# A Nanobody Against PurS

PurS is a subunit of phosphoribosylformylglycinamidine synthase, an enzyme of purine biosynthesis. The site considered here combined a helical region with a β-strand leading to the target's C-terminus.

Target sequence: MKAHVYVTLKRTVLDAQGQTVADALRRMNYKGVADVRQGKYFLLTLDATAAADPTAAEAEVNRIAREILVNPVIEEYSFRLEP

Starting nanobody sequence: EVQLVESGGGVVQPGGSLRLSCAASGFTLSDNNMYWYRQAAGIERELIASILTDGSTYYVDSVKGRFTISRDNSENTMYLQMNSLRAEDTGLYYCAKIKSSSWYTSNDDLSVKLVWGQGTLVTVSS

The predicted pose of the binder on its target:
């Protein structure tokens, strides 16, 4: 079972990398992009014992994301579980 | 459309046996971790058995040794063989899988998203 974890800065936090990319897109005449936000991606491979209980698997991925993968002061996260 | 359909429930005496079936459509059953849950009156659904994509099986203590989960990939169907049935096994039995389009966020309800069948009723009574 795999979990896909996406981590970004909170909307209220300046994303200097995202702004740099947005500025580059404007200079290159790409239209229709209002903003760019850059983030981190983590692919977690869960073992069979974690996969055996989908409620426990969700809770464990959420705990890892919250406690290890993000700085909760400046970042937020989302994830999905592969079935 | 992803669908799960349970069948095989019925009324059985204590010590008896039943085999439940879970017919899957809209996805390949062997590519998904699959689960059996049950729900007795007045309580939440509880996980009782799992079969993983690699064929590994897991059981909760209350059914271990009495229930066997299996699948037939050619029929896209999962089974639960229930032996030595007890009155406490009475309930509605569901098969389930993780919903593949579900997202979880730091700000949302973090309950796991599952696809369920309609359930099949098992009644164990003398």
């Amino acid at each position: 079972m795999k979990a896909h974890v996406y981590v970004t800065l909170k909307r209220t936090v300046l994303d200097a990398q995202g702004q740099t990319v947005a500025d580059a897109l404007r200079r290159m005449n790409y239209k229709g992009v209002a903003d760019v936000r850059q983030g981190k991606y983590f692919l977690l491979t869960l073992d069979a014992t974690a996969a055996a209980d989908p409620t426990a698997a969700e809770a464990e991925v959420n705990r890892i994301a919250r406690e290890i993968l993000v700085n909760p002061v400046i970042e937020e996260y989302s994830f999905r579980l592969e079935p | 459309e992803v669908q799960l359909v349970e069948s095989g429930g019925g009324v059985v005496q204590p010590g008896g046996s039943l085999r439940l079936s879970c017919a899957a459509s809209g996805f390949t059953l062997s590519d998904n971790n699959m689960y059996w849950y049950r729900q007795a009156a007045g309580i939440e659904r509880e996980l009782i058995a799992s079969i993983l994509t690699d064929g590994s099986t897991y059981y909760v203590d209350s059914v271990k040794g009495r229930f066997t989960i299996s699948r037939d990939n050619s029929e896209n169907t999962m089974y639960l063989q229930m032996n030595s049935l007890r009155a406490e096994d009475t309930g509605l039995y569901y098969c389930a899988k993780i919903k593949s389009s579900s997202w979880y966020t730091s700000n949302d309800d973090l309950s796991v998203k599952l696809v369920w069948g309609q359930g099949t009723l098992v009644t164990v009574s003398s």

All structures and changes in binding were computed, and none was checked by experiment. Numbering runs sequentially along each chain and follows no antibody scheme.

In the starting model, the binder's CDR1 met the target's terminal P83, CDR2 lay against target A48, A51 and A52, and CDR3 covered target P54 and formed backbone hydrogen bonds with target Y77 and F79. Each design was made from, and compared with, the best so far, called the reference.

## The target's C-terminus and the edges of CDR3

Design 1 changed N to L at position 33. Binder N33 had rested against target P83 and shared a backbone hydrogen bond with it. The edited binder was predicted to bind far less avidly than the reference. No reliable pose emerged, so the cause remained unclear.

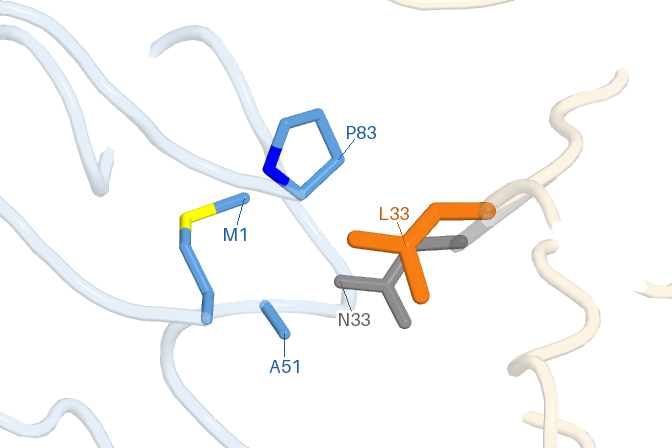
N to L at position 33 near target M1, A51 and P83, with the old side chain gray, the new one orange and target residues blue. The close-ups each come from a single predicted structure, whose polar contacts are dashed; the text follows the consensus of the predictions, so the two can differ.

Design 2 combined N to L at position 32 with N to M at position 33. Both asparagines had touched target P83. With these edits in place, the modelled target was engaged far worse than by the reference. The complex could not be placed with confidence, and neither edit could be blamed alone.

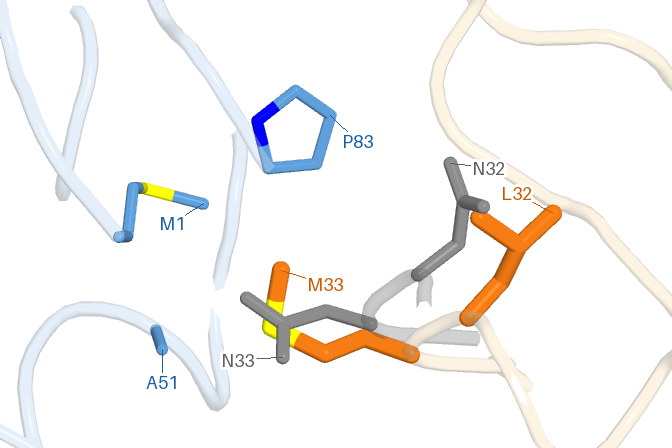
N to L at position 32 and N to M at position 33, with target M1, A51 and P83.

Design 3 paired N to L at position 33 with L to Q at position 110. The old residues had contacted target P83 and N62, respectively. This variant was predicted to bind better and became the reference. Binder L33 lay against target M1 and P83 without the backbone hydrogen bond, while Q110 only grazed target E58. Binder Y104 gained target L81, and binder I98 and S100 lost P83. Comparison with design 1 showed that Q110 mattered when L33 was present, although the contacts did not reveal why.

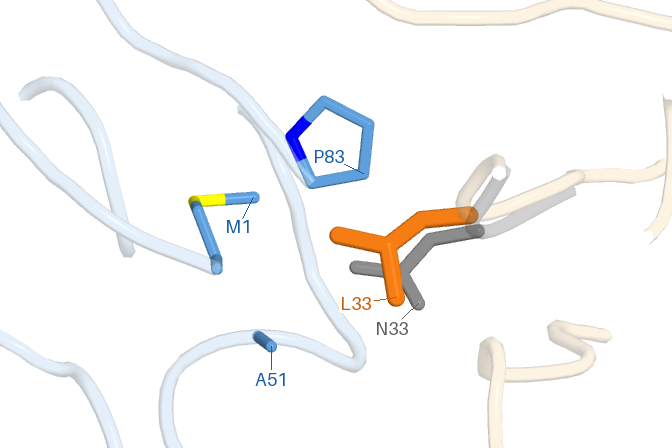
N to L at position 33, with target M1, A51 and P83.

Design 4 changed S to N at position 102, where serine had brushed target F79 and R80. The edit seemed to enhance computed affinity and was carried forward. Asparagine made the same faint contacts, leaving the gain unexplained.

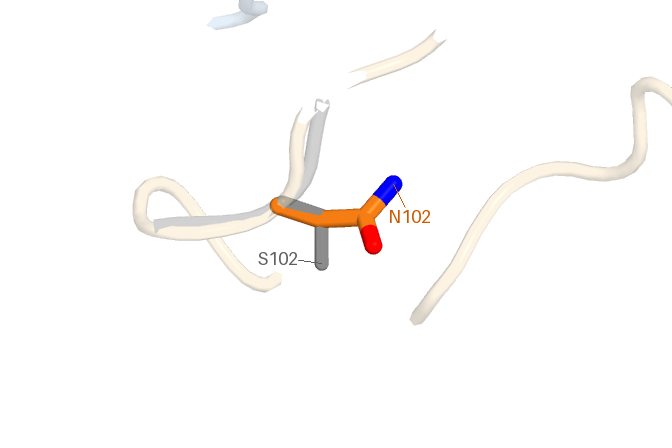
S to N at position 102, with no target residue close enough to draw.

## The helical region and the neighboring chain ends

Design 5 joined T to S at position 105 with V to A at position 112. Binder T105 had skimmed target Y77 and S78, whereas V112 had nestled against target P54, T55 and E58. The predicted effect on binding was strongly negative, and no dependable pose was found. Alanine may have been too small to cover the helix surface, but the two edits were not separated.

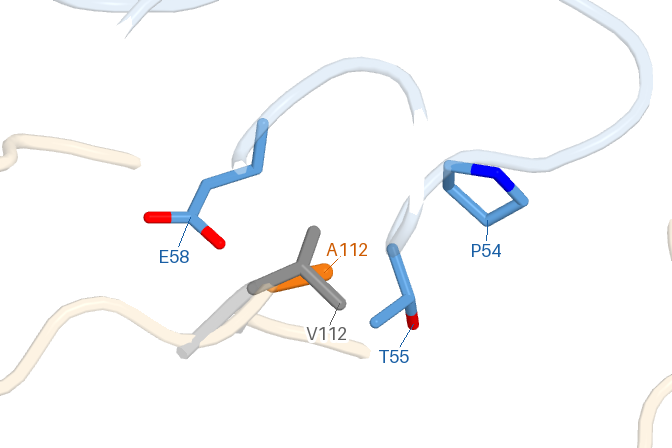
V to A at position 112, with target P54, T55 and E58.

Design 6 changed L to W at position 33 and T to P at position 105. In the reference, L33 touched target M1, A51 and P83, and T105 lightly met Y77 and S78 of the target. Modelled with PurS, the variant appeared a much weaker binder, without a trustworthy pose. Tryptophan could have crowded the site, or proline could have distorted CDR3 between its backbone hydrogen bonds.

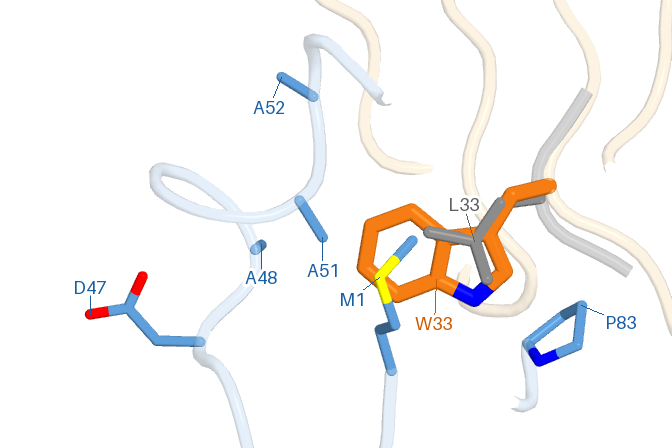
L to W at position 33, with target M1, D47, A48, A51, A52 and P83.

Design 7 combined Y to L at position 35 with S to V at position 100. Binder Y35 had hydrogen-bonded to the backbone of target A51 and leaned on P54, while S100 had grazed target R80, L81 and E82. This binder was expected to bind far less avidly than the reference. Its placement was uncertain. Losing the tyrosine hydroxyl was a plausible cause, though valine may also have contributed.

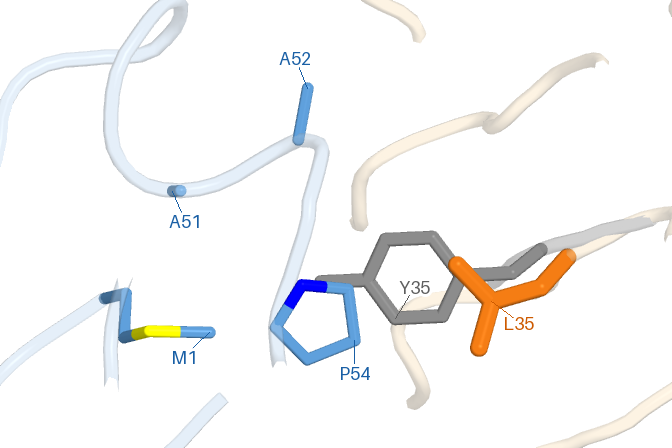
Y to L at position 35, with target M1, A51, A52 and P54.

## CDR3 between strand and helix

Design 8 changed S to D at position 100, again replacing the serine beside target R80, L81 and E82. With aspartate in place, predicted engagement was worse. D100 held no steady contact. Binder N102 gained packing and a hydrogen bond to the backbone of target L81, but binder N32, I98 and Y104 lost target P83, M1 and L81, respectively. A negative charge near target E82 may have shifted the loop.

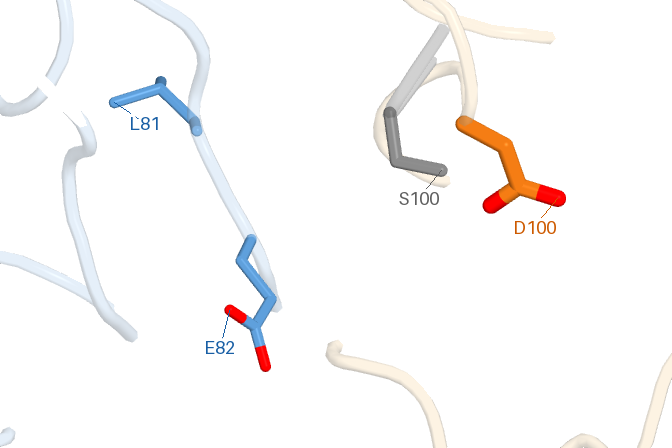
S to D at position 100, with target L81 and E82.

Design 9 changed W to E at position 103. The tryptophan had spread across target Y6, S78, F79 and R80. By prediction, the variant bound far worse. It yielded no reliable pose, plausibly because a flexible, charged side chain could not replace a broad ring lying across the strands.

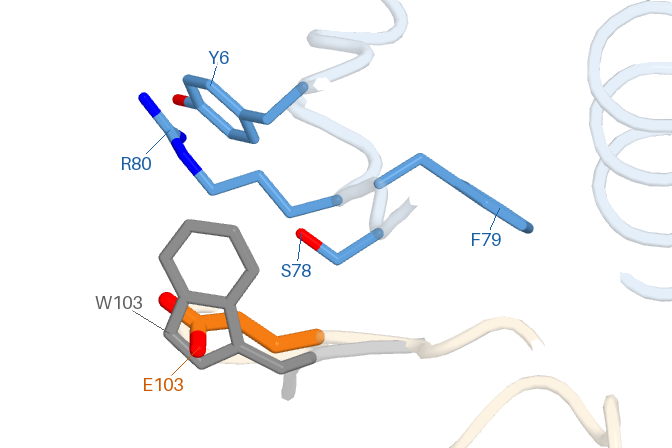
W to E at position 103, with target Y6, S78, F79 and R80.

Design 10 changed K to D at position 99, where lysine had made no lasting contact with the target. The edit seemed to enhance predicted affinity, and this design became the reference. Aspartate made no lasting contact either. An effect on loop shape or overall charge was possible, but the contacts offered no explanation.

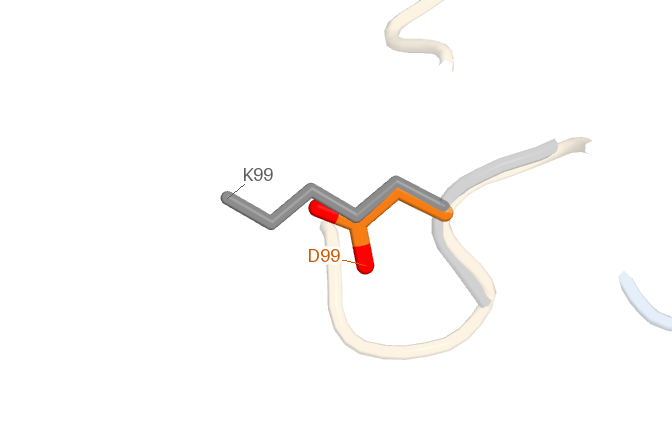
K to D at position 99, with no target residue close enough to draw.

Design 11 changed V to N at position 112, replacing the valine seated on target P54, T55 and E58. The computed effect on binding was strongly negative. N112 kept no steady contact, binder I98 exchanged target P54 for P83, and binder Y35 gained target A52. A polar amide was probably a poor partner for the nonpolar ring of P54.

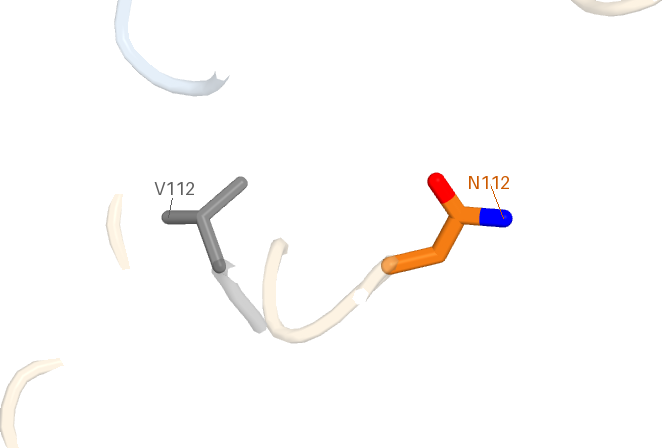
V to N at position 112, with the old binder laid onto the new pose and no target residue close enough to draw.

Design 12 paired L to F at position 33 with Y to R at position 104. L33 had touched target M1, A51 and P83. Y104 had lain against target E58, F79 and L81, with a backbone hydrogen bond to F79. In the modelled complex, the variant appeared a weaker binder. F33 retained the leucine's partners. R104 kept the backbone bond and added a salt bridge to target E58 but lost L81, and binder I98 lost target M1. The salt bridge apparently did not offset the lost packing, although neither edit was tested alone.

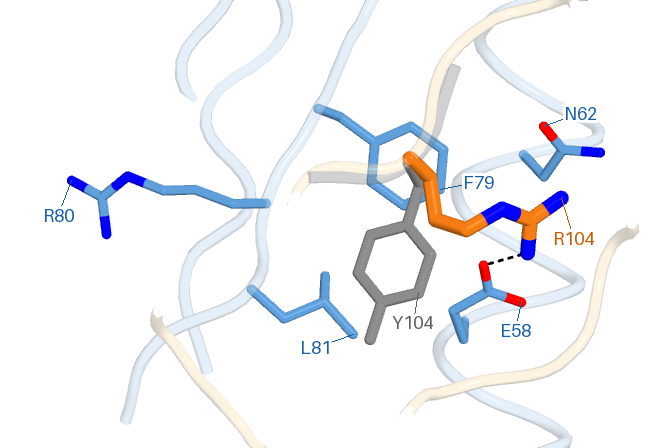
Y to R at position 104, with target E58, N62, F79, R80 and L81.

## The patches around target F79, P83 and P54

Design 13 changed W to D at position 103, removing the ring that covered target Y6, S78, F79 and R80. The binder was predicted to bind far less avidly than the reference. Aspartate scarcely reached target F79 and R80, and binder I98 lost target P54. As with glutamate, an acid near target R80 seemed no substitute for aromatic surface.

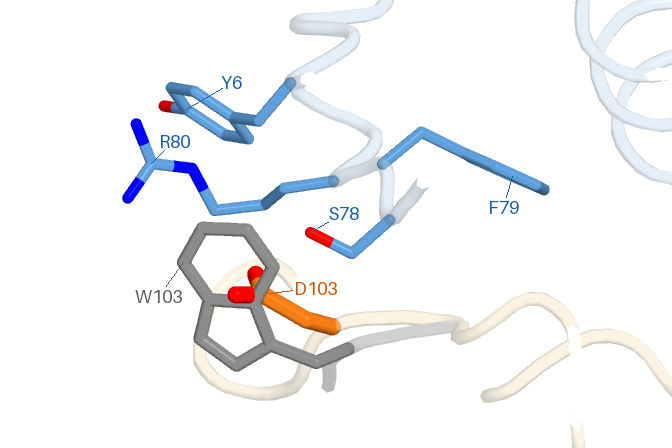
W to D at position 103, with target Y6, S78, F79 and R80.

Design 14 changed L to H at position 33, where leucine had met target M1, A51 and P83. With histidine in place, the modelled target was engaged about as well as by the reference, and the edit was not kept. H33 touched the same residues, and binder Y35 gained target A52. This position apparently did not require a strictly nonpolar side chain.

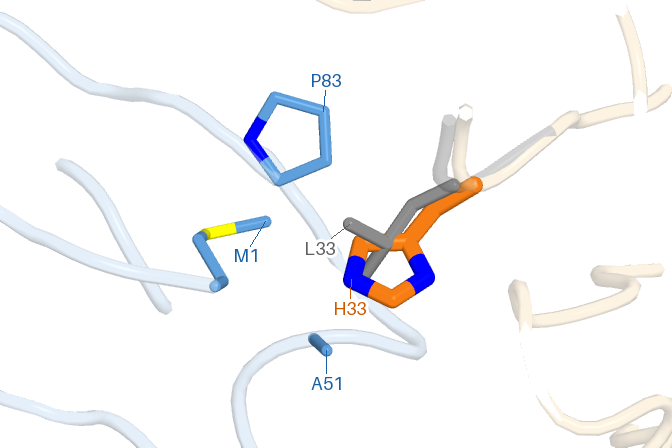
L to H at position 33, with target M1, A51 and P83.

Design 15 changed V to Y at position 112, where valine had fitted against target P54, T55 and E58. The variant was computed to bind far worse. Tyrosine retained T55 and E58 but lost P54, while binder I98 and Y104 lost target P54 and L81, respectively. The larger ring probably pushed the neighboring surfaces apart.

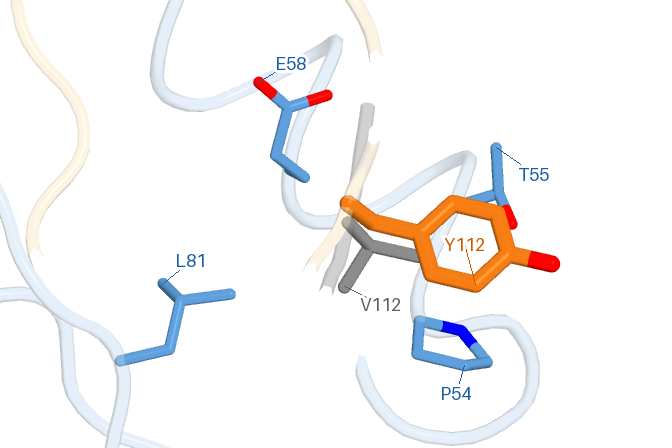
V to Y at position 112, with target P54, T55, E58 and L81.

Design 16 changed W to Q at position 103, whose ring had spanned target Y6, S78, F79 and R80. The edit seemed to diminish predicted affinity. Glutamine hydrogen-bonded to target S78 and touched S78 and R80 but gave up Y6 and F79, and binder L33 lost target A51. The penalty was smaller than for either acid, suggesting that both lost ring surface and added negative charge were costly.

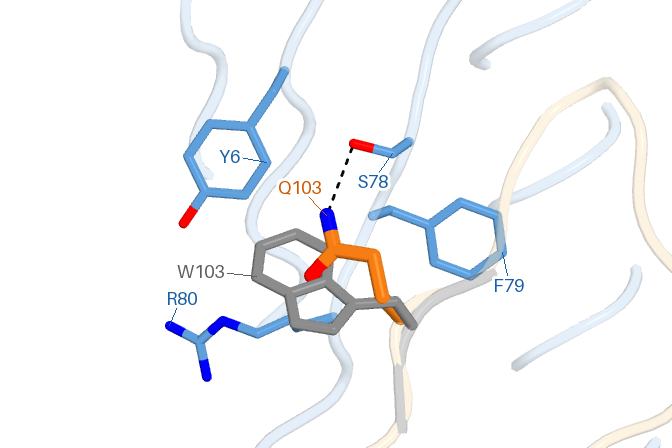
W to Q at position 103, with target Y6, S78, F79 and R80.

## The interface as a whole

Design 10 was the best overall. It carried N to L at position 33, K to D at position 99, S to N at position 102 and L to Q at position 110. It was predicted to bind far better than the starting nanobody, with moderate confidence in the modelled interface.

Final nanobody sequence: EVQLVESGGGVVQPGGSLRLSCAASGFTLSDNLMYWYRQAAGIERELIASILTDGSTYYVDSVKGRFTISRDNSENTMYLQMNSLRAEDTGLYYCAKIDSSNWYTSNDDQSVKLVWGQGTLVTVSS

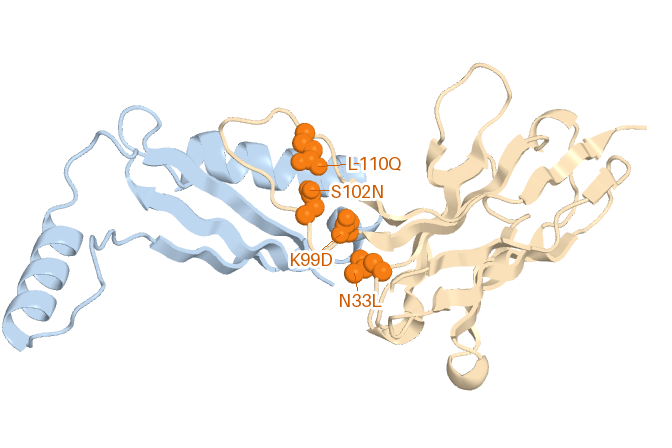
The whole final complex, with the target pale blue, the binder pale orange and side chains that differ from the start as orange spheres.

The predictions favored a binder that covered both the strand and the helix. The clearest preferences were for a broad aromatic tryptophan at position 103, across target Y6 and S78 to R80, and a compact, nonpolar valine at position 112, against target P54. Binder Y104 and S106 supplied backbone hydrogen bonds to the strand, while Y35, I98 and L114 surrounded target P54. Keeping the tyrosines at positions 35 and 104 was supported only by paired edits.

Position 33 accepted leucine or histidine with Q110 present. The favored D99, N102 and Q110 had little direct contact with the target, so their benefits remained unexplained. The predictions argued against acids or glutamine at position 103, a polar amide or bulky ring at position 112, and aspartate at position 100.